Editing a minibinder against a Zixibacteria aspartyl protease family protein

The target, an aspartyl protease family protein from a candidate division Zixibacteria bacterium, possibly one domain of it: MGQVKVKIDVVNWADMQLSAKGYIPSDKIRRLELDALVDTGAASLNLPVSVIEKLGLIKADERIIRTANGTVTRKVYAGAWVTILGRSHIFGVVELPDDCPPLIGVVVLEELDLVPNPTKETLEPNPAHGGEWTSYAY

The starting binder, 73 residues long: DEDEKEDKFIRKLLRVLENMDFDGLSESDIDEVFPPKQAKKFKKAMRAARAAGSSESQKSFVIRLLLFALLSQ

Modelled complex:
């Protein structure tokens, strides 16, 4: 069984809203395409600090993370509009050191109704739903 | 009318960011668009950004926070 990697599109949600409302042109919307690692041991979307800075995401909170070597404090950001396999939603982001790859945690997978296949090393639409994205809250 | 107040304030925040003219933003502007409790929080953050001889990065952070709050309403 190997790693599951996926291409993701991350957009600054506030820039999207400003553009949609006519305040800025669409070419000013900050966005990046990233290769991310699916990590079912992680809860949230996690991005390196340099990526967060390029996107201009807004610090919203701090979180205490327990590790094998003690605890660390990580900054939490808001307003990442994430698209994976044509499915999009807004997420909060926990910072990572720049030597870490972007990580896709279970909150992201559950919201977008995506399931990892470690044998094929792919991320797939949930097969229990026939490949259709089911959004109950809508 | 309320939409016009928000529109005016959003455009002002964008001008402040573009021109790096943080003196152009007043506390009364914040009072016009936010409920009193929220306005008090933002005014405190704005005073902190101005009083400490803060970097342009810290000042722009407060402006972006105000924008995010307005867009989330």
């Amino acid at each position: 069984m190997g790693q599951v990697k996926v291409k993701i599109d991350v957009v600054n949600w506030a820039d999207m809203q400003l553009s949609a409302k006519g305040y800025i042109p669409s070419d000013k919307i900050r966005r990046l395409e990233l290769d991310a690692l699916v990590d079912t041991g992680a809860a949230s979307l996690n991005l390196p600090v340099s990526v967060i800075e390029k996107l201009g995401l807004i610090k919203a909170d701090e979180r205490i993370i327990r590790t094998a070597n003690g605890t660390v404090t990580r900054k939490v950001y808001a307003g990442a509009w994430v698209t994976i396999l044509g499915r999009s939603h807004i997420f909060g982001v926990v910072e990572l050191p720049d030597d870490c790859p972007p990580l896709i945690g279970v909150v992201v997978l559950e919201e977008l109704d995506l399931v990892p296949n470690p044998t094929k090393e792919t991320l797939e639409p949930n097969p229990a739903h026939g490949g259709e994205w089911t959004s109950y809250a809508y | 009318d309320e939409d016009e107040k928000e529109d005016k304030f959003i455009r002002k925040l964008l001008r402040v960011l573009e021109n790096m003219d943080f003196d152009g933003l007043s506390e009364s502007d914040i009072d016009e668009v936010f409920p009193p409790k929220q306005a008090k929080k933002f005014k405190k953050a704005m005073r902190a950004a101005r009083a400490a001889g803060s970097s342009e990065s810290q000042k722009s952070f407060v402006i972006r926070l105000l924008l995010f709050a307005l867009l989330s309403q």

The site combined a helical stretch of the target, including Trp13, Leu18 and Lys21, with loop residues such as Tyr23 and Arg30 and the strand residues Ile58 and Lys59. The binder met it with its first and fourth helices. All structures and outcomes here were computed, not measured. Each variant was compared with the parent sequence, meaning the best design up to that point.

The first edit, p.Asp23Leu, changed a binder loop residue with no steady target contact. It was predicted to leave binding about as it was, and was not kept. Leucine found no partner either, probably because the position lay too far from the target.

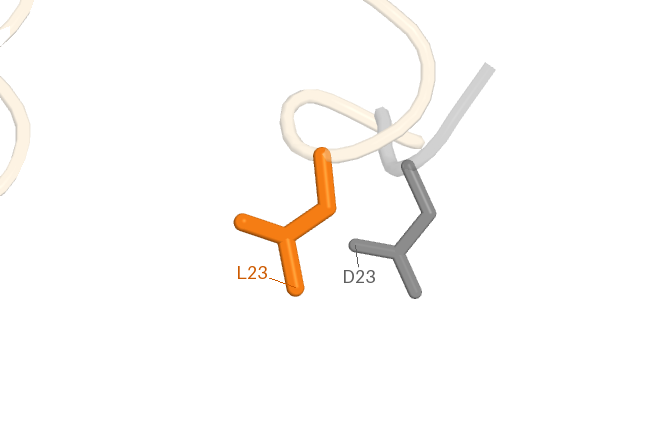
The p.Asp23Leu edit, with no target residue near enough to draw; close-ups show old side chains in gray, new ones in orange and target residues in blue. Only one of the repeated predictions is pictured each time, with dashes for its possible hydrogen bonds; the text follows the consensus of the predictions, so the two can differ.

Next came p.Arg64Asp/p.Leu65Thr in the fourth helix. Arg64 had rested on the target's Ile58, near the likewise positive Arg30, while Leu65 had no lasting contact. With these edits, the binder ranked above the parent sequence in predicted binding and replaced it. Asp64 formed a salt bridge with Arg30 and Thr65 grazed Ile58, though the binder's Leu14 lost touch with the target's Leu18. Turning repulsion into attraction was a plausible cause, but neither edit was tested alone.

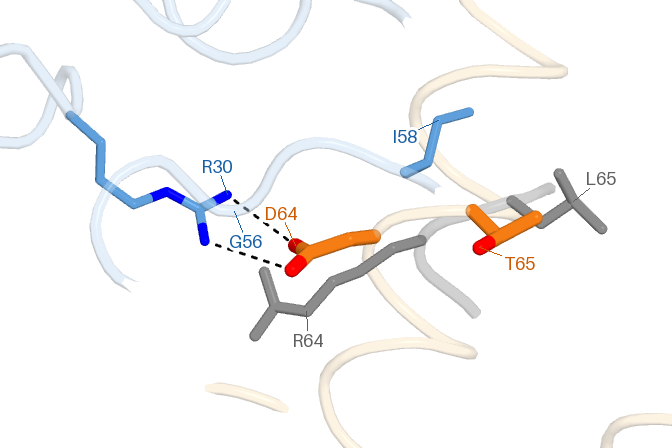
The p.Arg64Asp/p.Leu65Thr edits with target Arg30, Gly56 and Ile58.

In p.Asp7Asn/p.Leu71Glu, the old Asp7 had hydrogen-bonded to and leaned on the target's Tyr23, and Leu71 had nestled among the target's Trp13, Ala14, Gln17, Leu18 and Lys21. Given this pair, the binder was expected to bind far worse. No reliable pose emerged. A charge in leucine's largely greasy seat may have been costly, though the Asp7 edit could also have contributed.

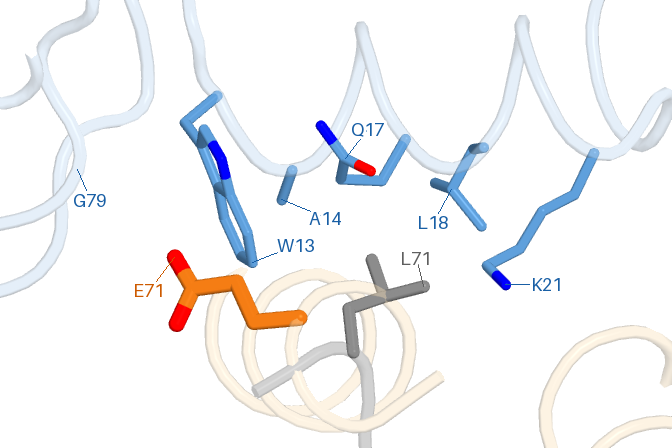
The p.Leu71Glu edit, overlaid on the parent pose, with target Trp13, Ala14, Gln17, Leu18 and Lys21.

The variant p.Leu67Ala/p.Leu71Met changed that same Leu71 along with Leu67, which lay against the target's Leu18. Once both edits were made, the modelled grip was much looser, and the binder could not be placed with confidence. Both replacements were nonpolar, so alanine's smaller size or methionine's different shape may have spoiled the fit.

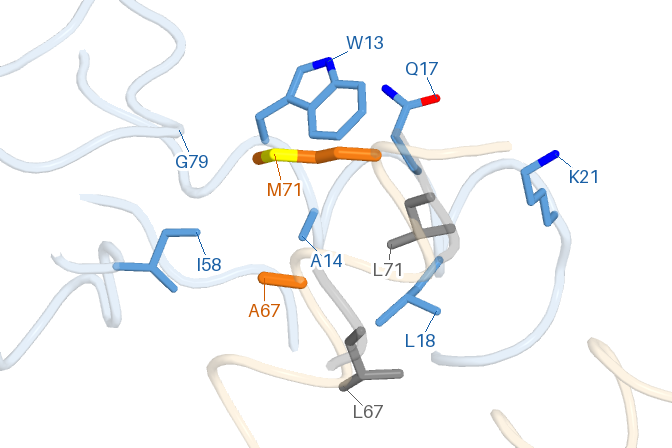
The p.Leu67Ala/p.Leu71Met edits, overlaid on the parent pose, with target residues including Trp13, Leu18 and Ile58.

The pair p.Leu14Phe/p.Phe68Trp enlarged two side chains. Leu14 had touched the target's Tyr23 and Ile24, and Phe68 its Trp13, Ile58, Ala78 and Gly79. The edits greatly weakened predicted binding and left the pose uncertain. Crowding at either position was a possible explanation.

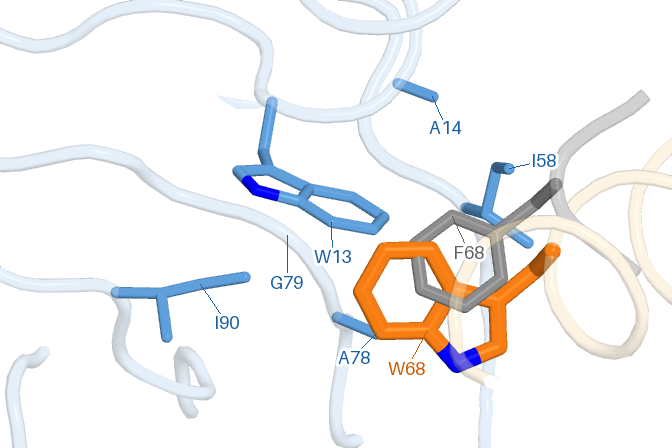
The p.Phe68Trp edit with target residues including Trp13, Ile58, Ala78 and Gly79.

The edit p.Phe61Glu replaced a fourth-helix ring that had lain across the target's Ile58 and Lys59. With it, the binder ranked far above the parent sequence in predicted binding, and Glu61 was carried forward. The glutamate only brushed Lys59. A negative charge may have suited the lysine's surroundings, but so faint a contact did not explain so large a gain.

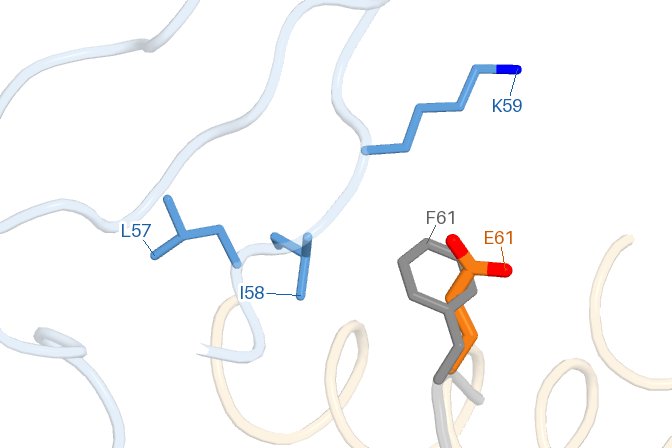
The p.Phe61Glu edit with target Leu57, Ile58 and Lys59.

Then p.Phe68Tyr added a hydroxyl to the ring seated against the target's Trp13, Ile58, Ala78 and Gly79. Given this edit, the binder was expected to bind far worse, and it had no dependable pose. The polar group may have been hard to accommodate in this parent sequence.

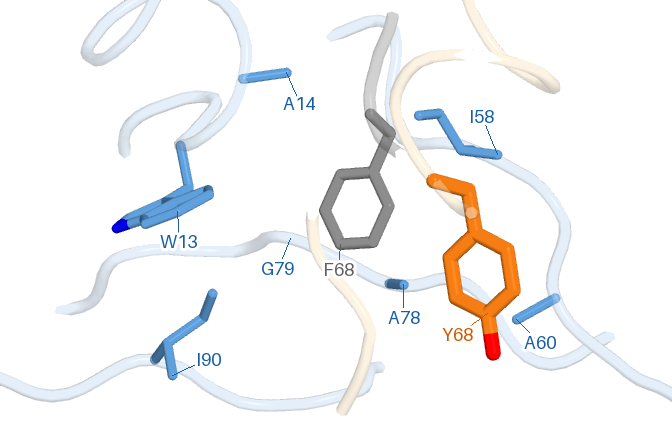
The p.Phe68Tyr edit with target residues including Trp13, Ile58, Ala78 and Gly79.

In the first helix, p.Asp7Ser shortened the residue hydrogen-bonded to the target's Tyr23. The computed grip became much looser, with no trustworthy pose. Serine can form hydrogen bonds too, so aspartate's reach or charge may have mattered.

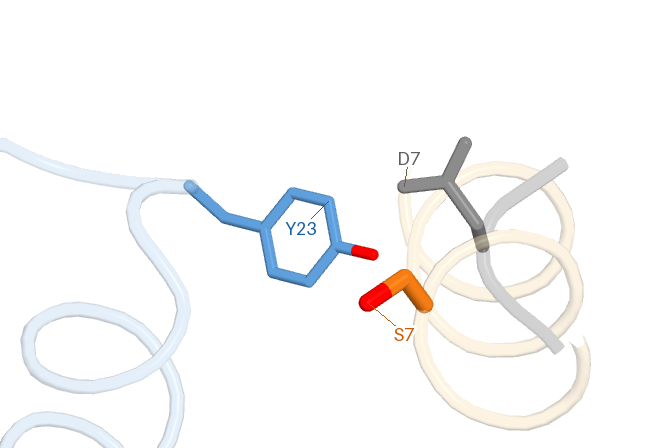
The p.Asp7Ser edit with target Tyr23.

The edit p.Leu67Gln put an amide where leucine had met the target's Leu18. It sharply weakened predicted binding, and the model settled on no clear arrangement. Like the earlier alanine, glutamine probably offered too little nonpolar surface to that leucine.

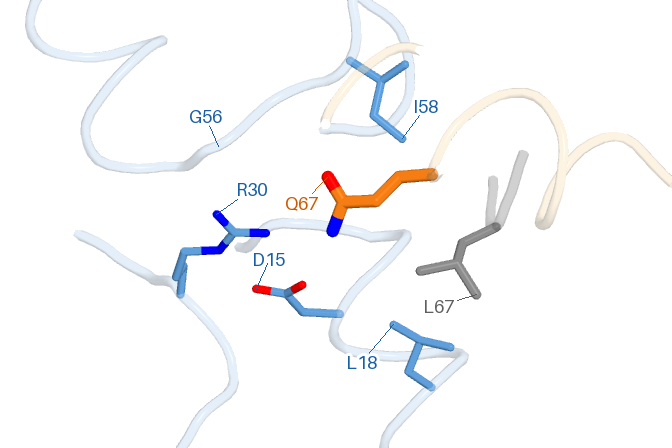
The p.Leu67Gln edit with target residues including Asp15, Leu18 and Arg30.

In p.Asp64Leu/p.Leu71Glu, the old Asp64 had by now only skimmed the target's Arg30 and Ile58, while Leu71 still sat beside the target's Trp13 and Leu18. With these edits, the binder ranked far below the parent sequence in predicted binding and lacked a credible pose. Glu71 was again a suspect, although losing the negative charge near Arg30 could also have hurt.

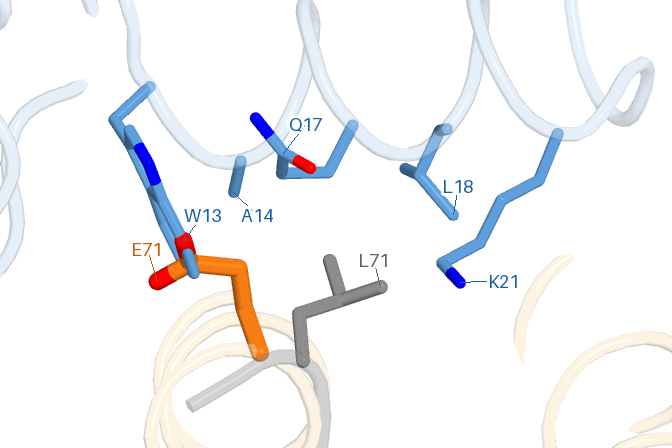
The p.Leu71Glu edit, overlaid on the parent pose, with target Trp13, Ala14, Gln17, Leu18 and Lys21.

The edit p.Asp7Thr returned to the binder's hydrogen-bond partner for the target's Tyr23. Given threonine, the binder was expected to bind far worse. Yet Thr7 kept both the hydrogen bond and the packing, so the contacts did not account for the drop. Asparagine, serine and threonine all lacked aspartate's charge, hinting that the charge itself was useful.

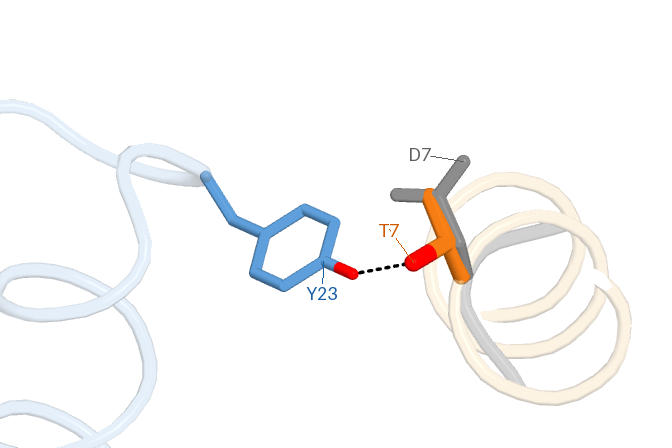
The p.Asp7Thr edit with target Tyr23.

With p.Leu71Ile, an isomer replaced the leucine lodged against the target's Trp13, Ala14, Gln17, Leu18 and Lys21. The modelled grip was far looser, and the pose was unreliable. Because size and greasiness hardly changed, shape probably mattered: isoleucine branches closer to the backbone and sits less comfortably in a helix.

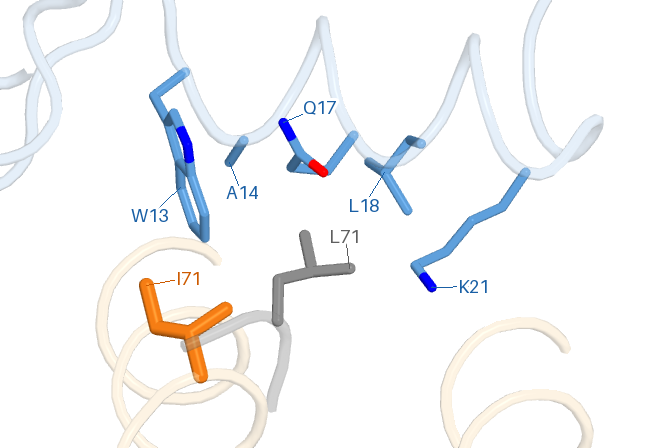
The p.Leu71Ile edit, overlaid on the parent pose, with target Trp13, Ala14, Gln17, Leu18 and Lys21.

The variant p.Arg11Tyr/p.Asp64Gln changed Arg11, which rested on the target's Tyr23, and Asp64, in light contact with the target's Arg30 and Ile58. The pair weakened predicted binding. Tyr11 still lay against Tyr23, and Gln64 hydrogen-bonded to Arg30. A neutral amide may have been a poorer partner for arginine than an acid, but the two edits could not be separated.

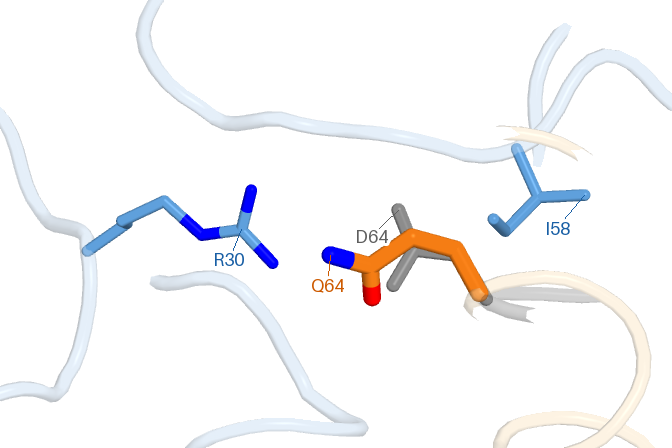
The p.Asp64Gln edit with target Arg30 and Ile58.

Next, p.Phe68Asn/p.Leu71Val shrank the two binder residues that shared the target's Trp13, with Phe68 also reaching Ile58 and Leu71 reaching Leu18. The binder ranked far below the parent sequence in predicted binding, with no convincing pose. Together the edits probably stripped too much nonpolar surface from the interface.

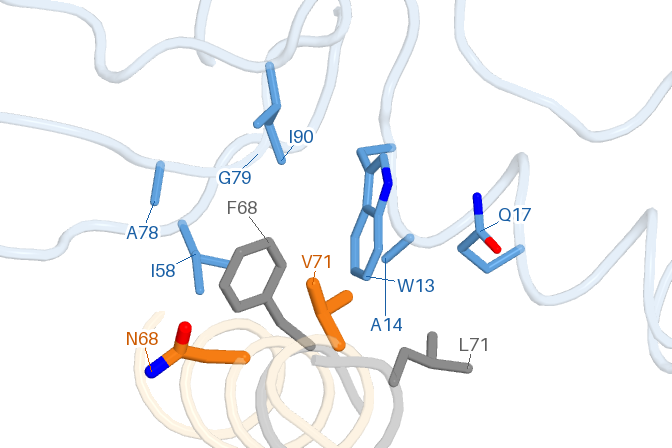
The p.Phe68Asn/p.Leu71Val edits, overlaid on the parent pose, with target residues including Trp13, Gln17 and Ile58.

The edit p.Leu17Arg changed a first-helix residue that had no regular contact with the target. Given arginine, the binder was expected to bind better, and this variant became the parent sequence. Arg17 formed a salt bridge with the target's Asp15, which apparently outweighed its closeness to the target's positive Arg30. Elsewhere, the binder's Leu14 regained the target's Leu18, Glu61 hydrogen-bonded to the backbone of the target's Lys59, and Phe68 lost contact with the target's Ala78.

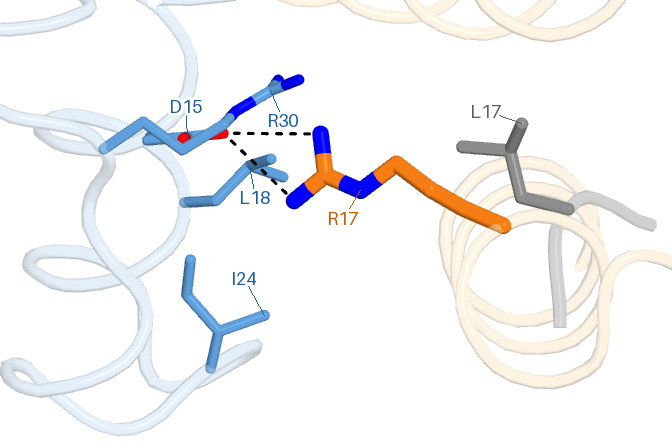
The p.Leu17Arg edit with target Asp15, Leu18, Ile24 and Arg30.

In the fourth helix, p.Ser72Leu enlarged a residue that just reached the target's Trp13. The computed grip stayed about as tight, so the edit was not adopted. Leu72 did settle against Trp13, but extra packing at this edge seemed to add little.

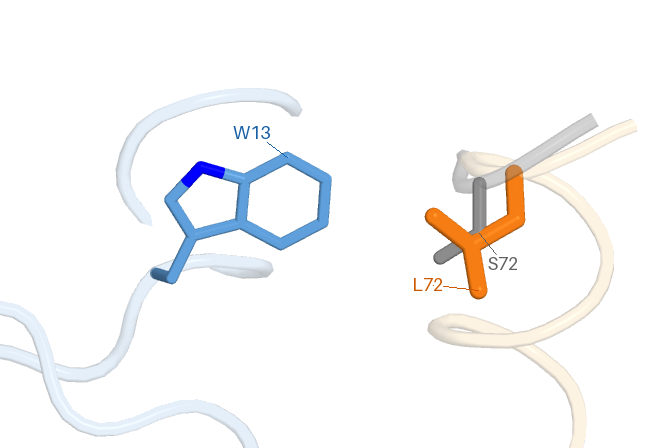
The p.Ser72Leu edit with target Trp13.

The edit p.Phe68Tyr was then tried in the Arg17 parent sequence, where Phe68 touched the target's Trp13, Ile58 and Gly79. It left predicted binding essentially unchanged and was not kept. Tyr68 made the same contacts. The earlier penalty for tyrosine therefore seemed to depend on context, perhaps because Arg17 steadied the complex or shifted the ring enough to admit a hydroxyl.

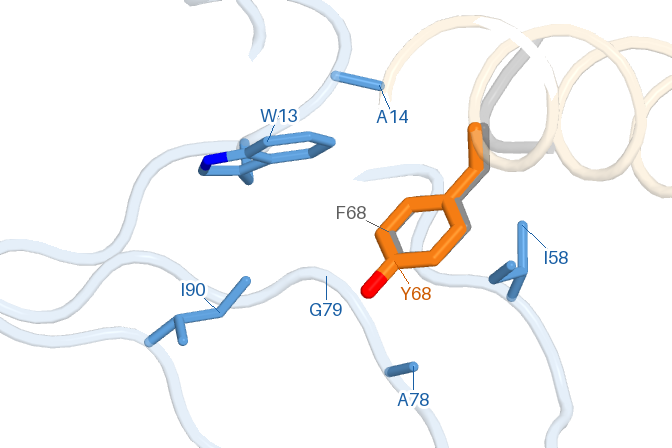
The p.Phe68Tyr edit with target residues including Trp13, Ile58 and Gly79.

The pair p.Arg17Met/p.Glu61Gln neutralized Arg17, bridged to the target's Asp15, and Glu61, bonded to the backbone of the target's Lys59. With these edits, the binder ranked far below the parent sequence in predicted binding. Met17 had no steady contact, Gln61 merely grazed Ile58 and Lys59, and the binder's Leu14 again left the target's Leu18. The lost polar links probably explained the fall, though the share of each was unknown.

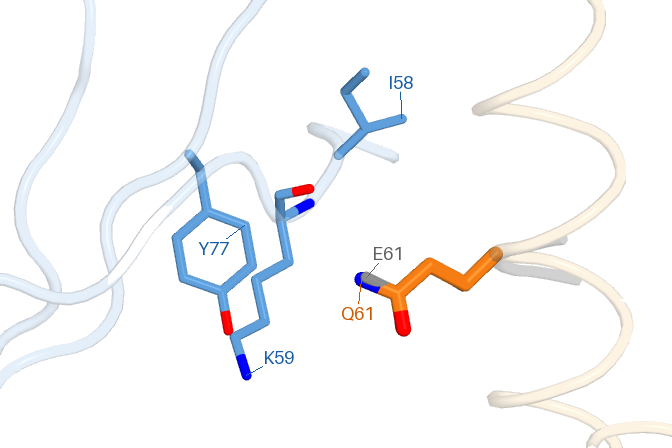
The p.Glu61Gln edit with target Ile58, Lys59 and Tyr77.

The best design carried p.Leu17Arg/p.Phe61Glu/p.Arg64Asp/p.Leu65Thr, had a confidently modelled interface and was predicted to bind far better than the start: DEDEKEDKFIRKLLRVRENMDFDGLSESDIDEVFPPKQAKKFKKAMRAARAAGSSESQKSEVIDTLLFALLSQ

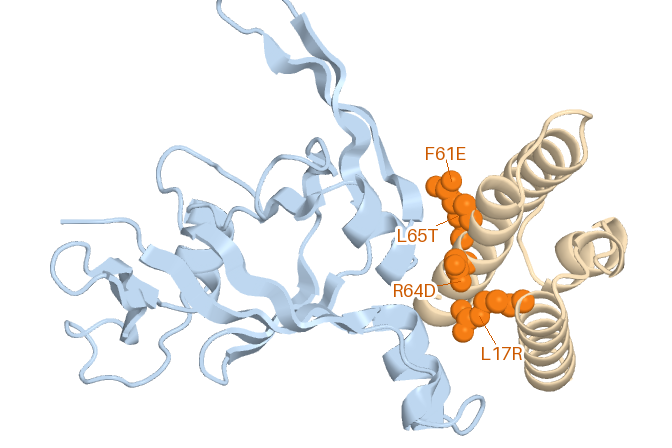
The final complex, with the target in pale blue, the binder in pale orange and side chains that differ from the start as orange spheres.

The predictions favored a closely fitted nonpolar center on the binder: Leu71 against the target's Trp13 and Leu18, Leu67 against Leu18, and Phe68 against Trp13, Ile58 and Gly79. Even isoleucine was disfavored at 71, as was glutamine at 67, and tyrosine at 68 was tolerated only once Arg17 was present. The binder's Asp7, Ile10, Arg11 and Leu14 gathered around the target's Tyr23, with aspartate preferred at 7 over small neutral residues.

Around that center, the predictions favored complementary charges: binder Arg17 for target Asp15, binder Glu61 beside target Lys59, and binder Asp64, tested together with Thr65, for target Arg30. They argued against neutralizing those charges or reshaping the central side chains, and showed no clear reward for adding leucine at binder positions 23 or 72.